Reading a nanobody interface with PhoB3, one side chain at a time

A phenylalanine on a helix sat in the middle of the site examined here, on the PhoB3 protein from Cytophagales. The binder was a 118-residue nanobody, and each round compared one substitution with the current lead, the best design up to that point. Every structure and binding outcome was computed, and nothing was measured.

Target sequence: MMSENYHVLFIDEDVFIRNILRHTLSAEFTITTLPNGIEAMSWLEQGHEPDIIVTELKLPHLDGRELIQLVRGSNLFGHIPILVLSVVDDSATRIDCLDRGADGYINKPFNPMEVRAKIRAILRRTQPSTASLVASY

Starting nanobody sequence: QWQLVESGGGLVQAGGSLRLSCTASGFTISTYSMGWYRQTAGNEREWVAFINDDGSAYYADSVKGRFTISRDNAKNTVYLQMNSLKPEDTAVYYCATEDRNEVDGLSWGQGTPVTVSS

Predicted complex (target, then binder):
């Protein structure tokens, strides 16, 4: 694990959540945090390629559903795994996000260690590194 | 000018309780997330709890079940109720709020010291 430095893009308007996740994830991952979907798309369009995107749905300007849709429609970024971390907690929204191409969904309030564990699980399934290919969720 | 003033710290025996208050002036907290951090000598500030504008509360694992954060928007104040205090809770406690003009995005109060004796 320490021989690989996977890059997490994390998008949430809440500065406390960005700081908490940066602190929790920075020992194992390179992390970039951004406060909204516009900055996230701009950052991706500059040619940065994260290994996973973690995004809130409720974002100013360009919301998280629109962000998922734009990412999945891109020839450059469409393959990047997406984990949703959101206050929005209804089955219809969760199903819609998964159908649009999200790879996971965590409701707020959350345990930061659970978020880290979910990121690891998604990367083990989707990255061509030495990780075992196990269909387990 | 935006200001945060903490109060309620002091000396307490292990197993005891304290209630910290953080009152904001110069702005209204109703649309901001508010949080508590703590710091011991020679260490970085450690996140303790935060509460967003809709009242959802988040806690560090080390304090979960013992500490409760709450807000009173009418009094422009955030509280930290600390129960079952342990000597390792000894620290200076800082209130924080979002500030886009700061490097880390947070603005801080002066801090209130808490000492938990064994």
């Amino acid at each position: 694990m320490m021989s690989e430095n996977y890059h997490v893009l994390f998008i949430d308007e809440d500065v406390f959540i960005r700081n908490i996740l940066r602190h929790t994830l920075s020992a194992e991952f390179t992390i970039t945090t951004l406060p909204n979907g516009i900055e996230a798309m701009s950052w991706l369009e500059q040619g940065h390629e994260p290994d996973i995107i973690v995004t809130e749905l409720k974002l100013p300007h360009l919301d998280g559903r629109e962000l998922i849709q734009l990412v999945r429609g891109s020839n450059l970024f469409g393959h990047i795994p997406i984990l949703v971390l959101s206050v929005v907690d209804d089955s219809a929204t969760r199903i819609d996000c998964l159908d649009r191409g999200a790879d996971g969904y965590i409701n707020k309030p959350f345990n930061p260690m659970e978020v880290r564990a979910k990121i690891r699980a998604i990367l083990r399934r989707t990255q061509p590194s030495t990780a075992s290919l196990v269909a387990s969720y | 000018q935006w200001q945060l003033v903490e109060s309620g710290g002091g000396l307490v025996q292990a197993g005891g309780s304290l209630r910290l208050s953080c009152t904001a002036s110069g702005f209204t907290i109703s649309t901001y997330s508010m949080g508590w951090y703590r710091q011991t000598a020679g260490n970085e500030r450690e996140w303790v709890a935060f509460i967003n504008d809709d009242g959802s509360a988040y806690y560090a694992d080390s304090v979960k079940g013992r500490f409760t954060i709450s807000r009173d928007n009418a009094k422009n104040t955030v509280y930290l109720q600390m129960n079952s205090l342990k000597p390792e809770d000894t620290a200076v406690y800082y209130c924080a709020t979002e500030d886009r003009n700061e490097v880390d995005g947070l603005s801080w109060g002066q801090g209130t010291p808490v000492t938990v004796s064994s």

Numbering runs sequentially along each chain, with no antibody scheme. In the starting model, the nanobody's S33, Y37, F50, A96 and L106 surrounded that phenylalanine, the target's F16. Both the framework and the binding loops, CDR1 to CDR3, took part in the interface.

Round 1. G35R put an arginine in CDR1, replacing a glycine that only grazed the target's F16. Relative to the starting design, it was predicted to bind worse. The variant had no reliable placement on the target, so its contacts were unknown. A long, charged side chain may have been hard to accommodate beside the aromatic ring.

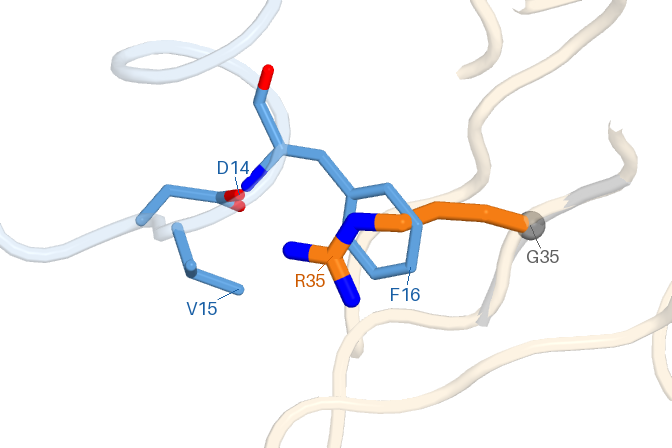
G35R overlaid on the earlier pose, with the old side chain in gray, the new one in orange and target residues D14, V15 and F16 in blue. These views use one predicted model apiece and draw its polar contacts as dashes; the text follows the consensus of the predictions, so the two can differ.

Round 2. M34V changed the neighboring methionine, which also made only glancing contact with the target's F16. The substitution reduced predicted affinity. No dependable complex emerged, and so slight an original contact did not explain the loss. Perhaps methionine helped support CDR1 in a way that the shorter valine could not.

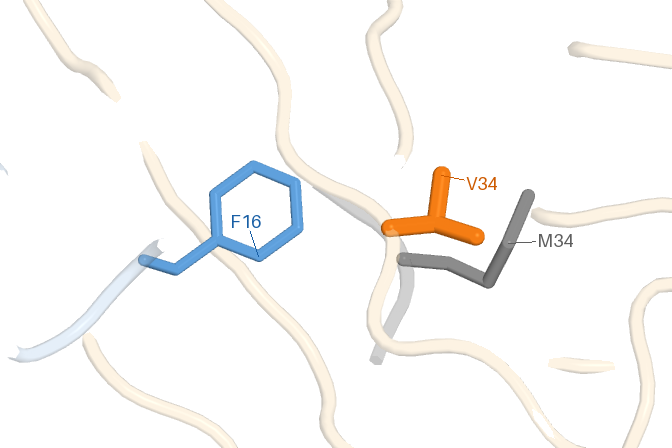
M34V beside the target's F16.

Round 3. S33V replaced a CDR1 serine that hydrogen-bonded to the target's D14 and rested against F16. Set against the current lead, the variant was inferior in modelled binding. Its position on the target was uncertain, but valine has no hydroxyl, so losing the bond to D14 was a plausible cause.

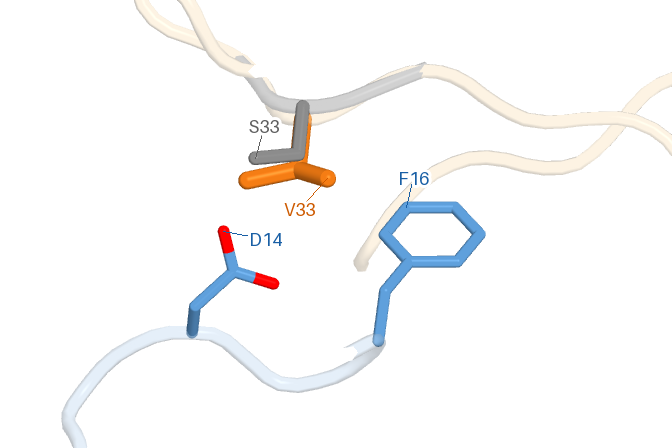
S33V overlaid on the earlier pose, with target residues D14 and F16.

Round 4. S33M exchanged the same serine, the partner of the target's D14 and F16, for a long, flexible side chain. In the prediction, this seemed to disfavor complex formation. The new contacts could not be read reliably. Methionine often packs well against aromatic rings, but here that apparently could not make up for losing a small polar group.

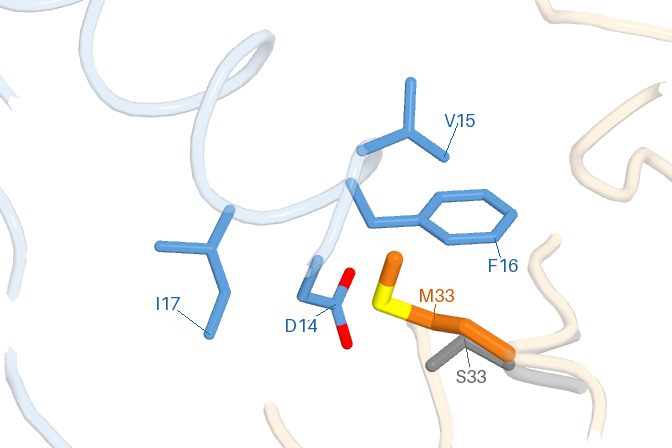
S33M overlaid on the earlier pose, with target residues D14, V15, F16 and I17.

Round 5. D104Q altered a CDR3 aspartate whose backbone formed a hydrogen bond with the target's N19. Predicted binding went down, and the model offered no trustworthy arrangement of the complex. Glutamine has the same backbone groups, so that bond alone did not explain the result. Aspartate's charge or shorter reach may have mattered.

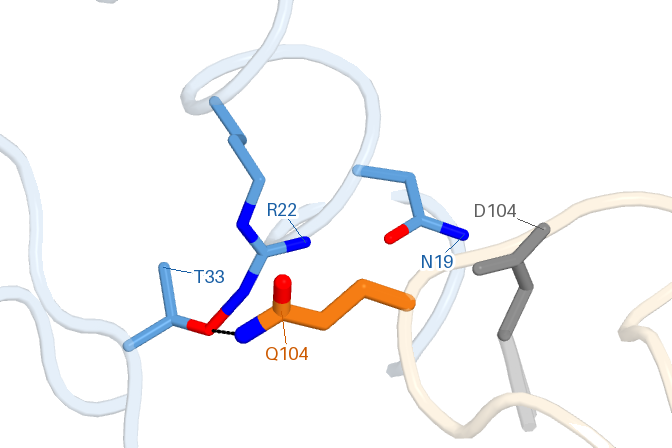
D104Q with target residues N19, R22 and T33.

Round 6. T97L placed leucine in CDR3, where threonine had just brushed the target's F16. Compared with the current lead, the variant was expected to bind worse. Its docking was unresolved, leaving the cause open. One possibility was that threonine, which branches close to the backbone, better supported the base of the loop.

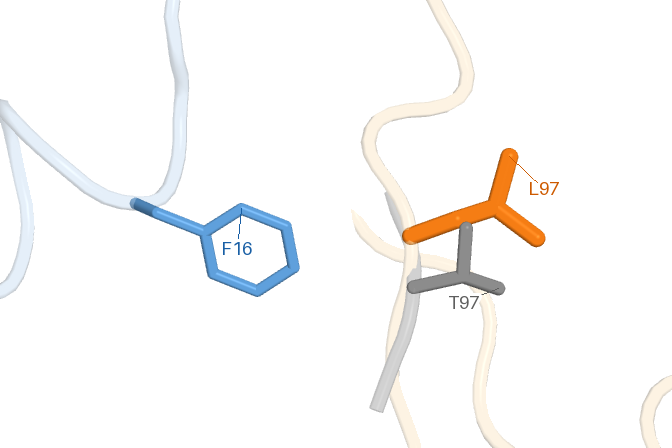
T97L near the target's F16.

Round 7. D104T swapped the aspartate that bonded through its backbone to the target's N19 for a compact, neutral residue. The substitution lowered computed affinity and left no clear binding geometry. Since threonine and glutamine are both polar, polarity alone appeared insufficient at this position.

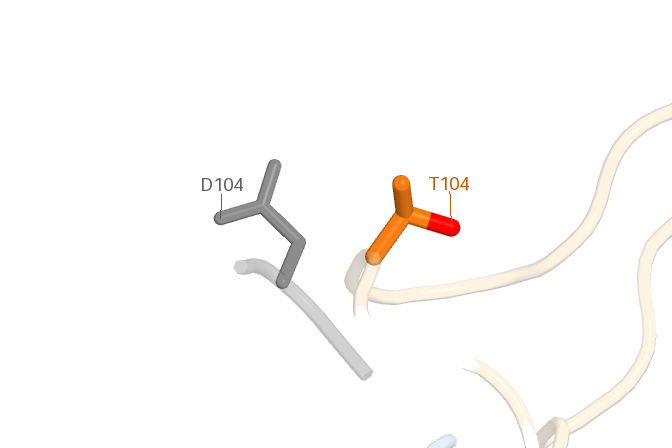
D104T overlaid on the earlier pose, with no target residue close enough to draw.

Round 8. R100E reversed the charge of a CDR3 residue that had no consistent contact with the target. Next to the current lead, its predicted binding was inferior. The model could not place the variant with confidence, and contacts offered no explanation. An indirect effect on a loop already rich in acidic residues was possible.

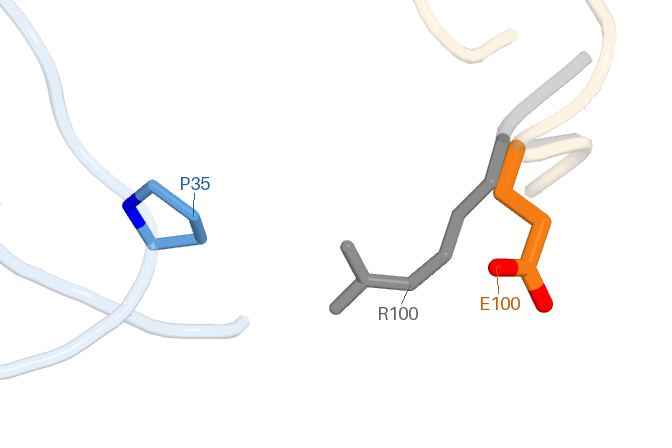
R100E with the target's P35.

Round 9. Y58Q replaced a CDR2 tyrosine that lay against the target's P109 and F110. The change seemed to favor complex formation in the model, and this variant became the current lead. Glutamine kept both packing partners and added a hydrogen bond to the backbone of F110. Loops often leave backbone groups available for bonding, and an amide able to reach one probably accounted for the gain.

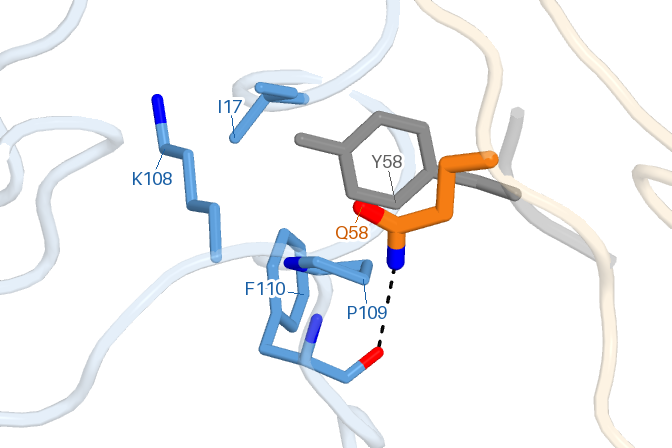
Y58Q with target residues I17, K108, P109 and F110.

Round 10. D104Q was tried on the lead that now carried Q58, again replacing the aspartate whose backbone met the target's N19. Predicted binding fell sharply, with no credible bound structure to inspect. The glutamine in CDR2 apparently did not remove the preference for aspartate in CDR3.

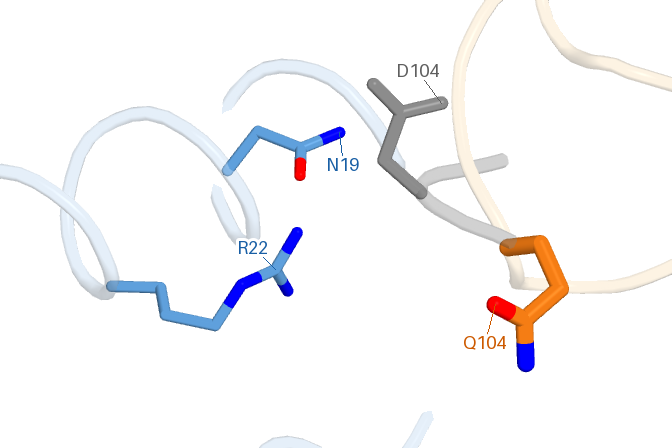
D104Q overlaid on the earlier pose, with target residues N19 and R22.

Round 11. E98D shortened a CDR3 glutamate that leaned on the target's V15. Relative to the current lead, it was predicted to bind far worse. Its contacts remained uncertain, but the negative charge was preserved, which pointed to length or shape. Glutamate's extra methylene may have been needed to reach the nonpolar valine.

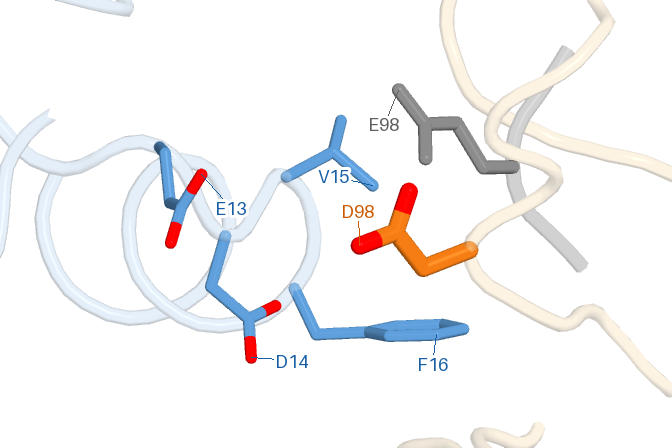
E98D with target residues E13, D14, V15 and F16.

Round 12. Q58L put leucine in place of the glutamine that touched the target's P109 and F110 and bonded to the F110 backbone. The substitution greatly reduced predicted affinity, and no convincing complex was obtained. Leucine is similar in size but cannot hydrogen-bond through its side chain, making the missing amide the likely cause.

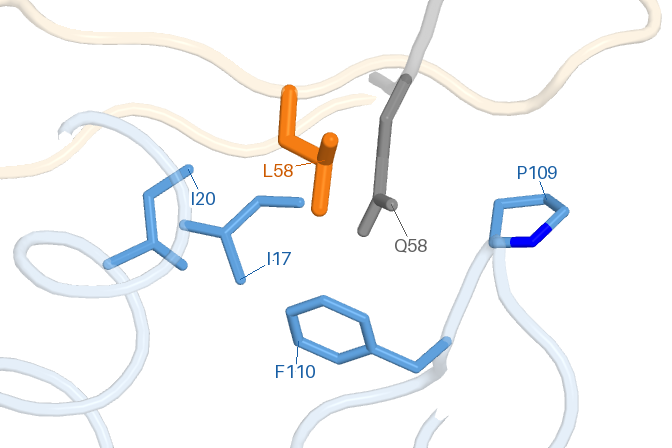
Q58L with target residues I17, I20, P109 and F110.

Round 13. L106V trimmed a CDR3 leucine nestled against the target's V15 and F16. Set against the current lead, the variant was far inferior in computed binding. Where it would sit was unclear. Both residues are hydrophobic, so valine's shorter reach or different branching probably fitted this part of the helix poorly.

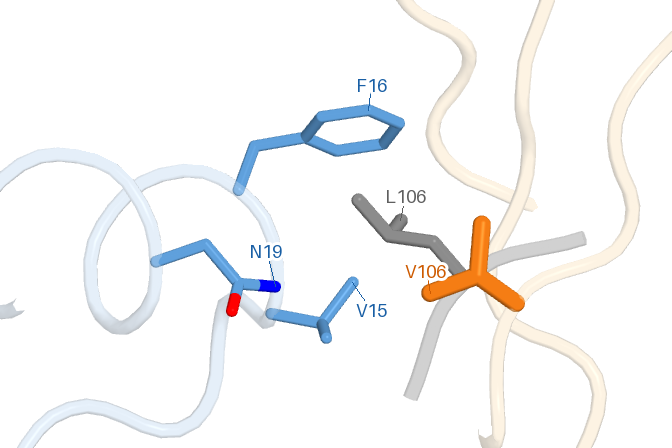
L106V overlaid on the earlier pose, with target residues V15, F16 and N19.

Round 14. D104I introduced a hydrophobic side chain where aspartate's backbone had bonded to the target's N19. In the prediction, it seemed to strongly disfavor complex formation, and no contacts could be assigned with confidence. Glutamine, threonine and isoleucine differ in shape and polarity, yet all lack a negative charge, which suggested a common reason for their losses.

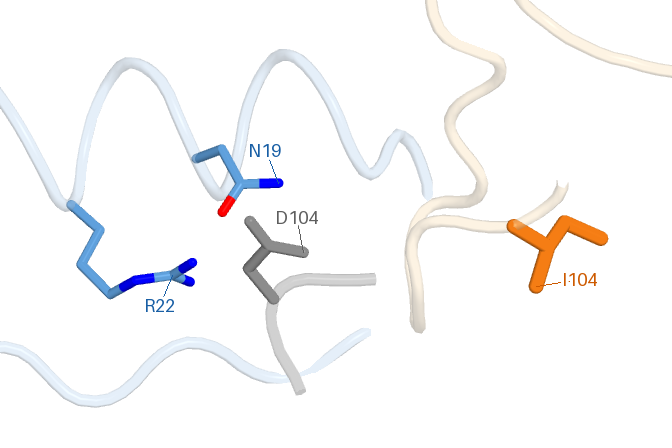
D104I overlaid on the earlier pose, with target residues N19 and R22.

Round 15. S33K brought a positive charge to the position where serine bonded to the target's acidic D14 and touched F16. Modelled binding dropped steeply, and the variant had no well-defined place on the target. Lysine could in principle have paired with D14, but like valine and methionine it is larger than serine. Limited room was consistent with all three results.

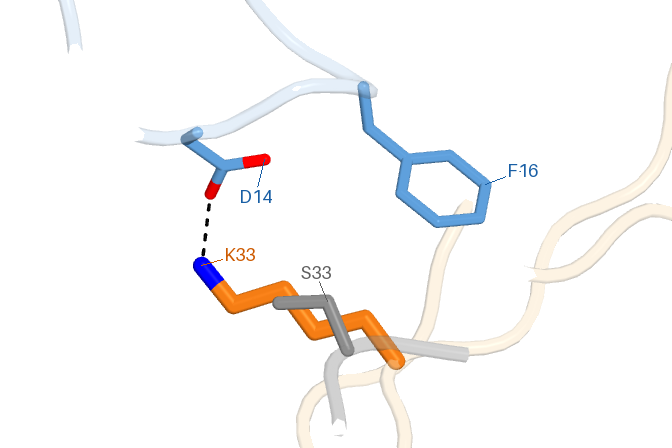
S33K beside target residues D14 and F16.

Round 16. S56F added an aromatic ring to CDR2, replacing a serine with no lasting target contact. Relative to the current lead, it was predicted to bind far better, and it was carried forward alongside Q58. The phenylalanine settled against the target's V87, K108 and P109. Valine, proline and the hydrocarbon stem of lysine can form a nonpolar surface, and the ring likely covered a patch that serine could not reach.

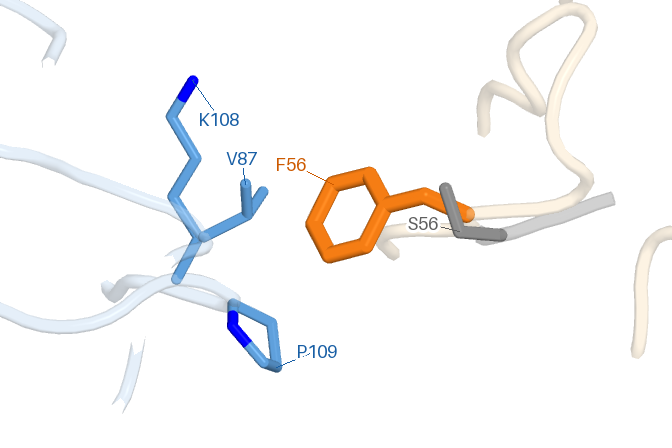
S56F with target residues V87, K108 and P109.

Round 17. E102I exchanged a CDR3 glutamate that did not steadily touch the target for isoleucine. The substitution enhanced predicted affinity and joined F56 and Q58 in the current lead. Isoleucine made no persistent contact either, but the nanobody's D104 gained salt bridges to the target's R18 and R22 and a hydrogen bond to its T33. The benefit was probably indirect, perhaps a shift in the loop that presented the aspartate more favorably.

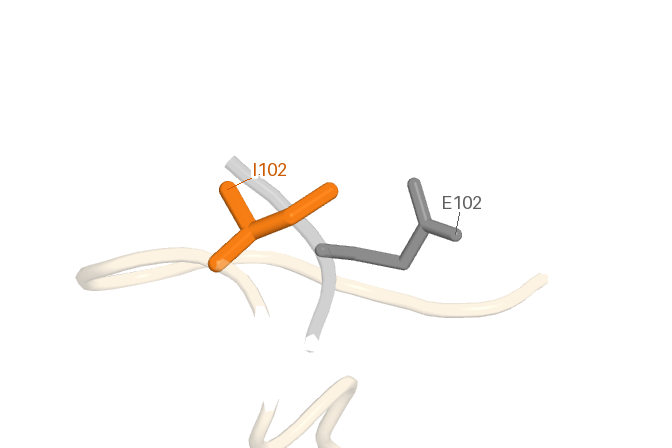
E102I, with no target residue near enough to be shown.

Round 18. Q58L was tried with F56 and I102 in place, removing the glutamine that contacted the target's P109 and F110 and bonded to the latter's backbone. Its predicted binding was far inferior to that of the current lead. This time the contacts could be read: leucine still touched F110, but lost both the hydrogen bond and the packing against P109. That supported the idea that glutamine supplied a combination of fit and polar bonding.

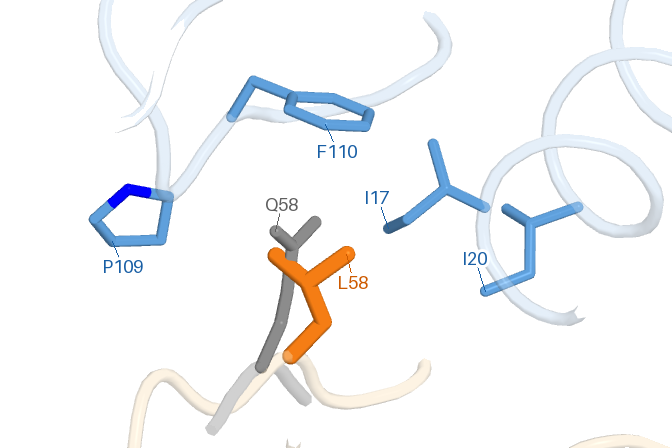
Q58L shown among target residues I17, I20, P109 and F110.

The best design overall carried S56F, Y58Q and E102I. It ranked far above the start in predicted binding, and its interface was modelled with confidence.

Final nanobody sequence: QWQLVESGGGLVQAGGSLRLSCTASGFTISTYSMGWYRQTAGNEREWVAFINDDGFAQYADSVKGRFTISRDNAKNTVYLQMNSLKPEDTAVYYCATEDRNIVDGLSWGQGTPVTVSS

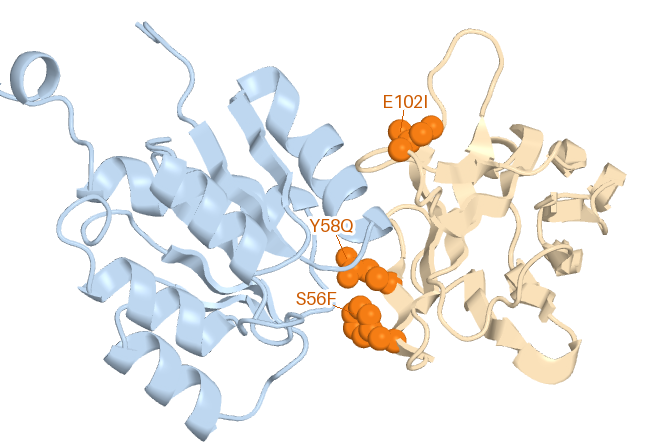
The whole final complex, with the target in pale blue, the nanobody in pale orange and the side chains that differ from the start as orange spheres.

What did PhoB3 want from a binder? At the center, the predictions favored a close, largely hydrophobic fit around the target's helix. The nanobody's Y37, F50, A96 and L106 enclosed the target's F16, while its W47 and F50 covered the target's I20. Of these binder residues only L106 was varied, and leucine was preferred to valine. Nearby, the models favored a small serine at binder position 33 to bond with the target's D14, glycine over arginine at 35, and the full length of glutamate at 98 against the target's V15.

On the target's loops, the predictions favored an aromatic ring at binder position 56, covering V87, K108 and P109, and a glutamine at 58, bonding to the backbone of F110. The nanobody's D61 also hydrogen-bonded to the target's N111 in the final model, though its contribution was never tested. In CDR3, they favored aspartate at 104, facing the target's R18 and R22, with isoleucine preferred to glutamate at 102.

The changes to avoid, by the same predictions, were added bulk at binder positions 33 and 35, shorter side chains at 98 and 106, leucine at 58 and loss of the acid at 104. The nanobody's M34, T97 and R100 were also preferred to the replacements tried, so having little contact with the target did not make a residue safe to change.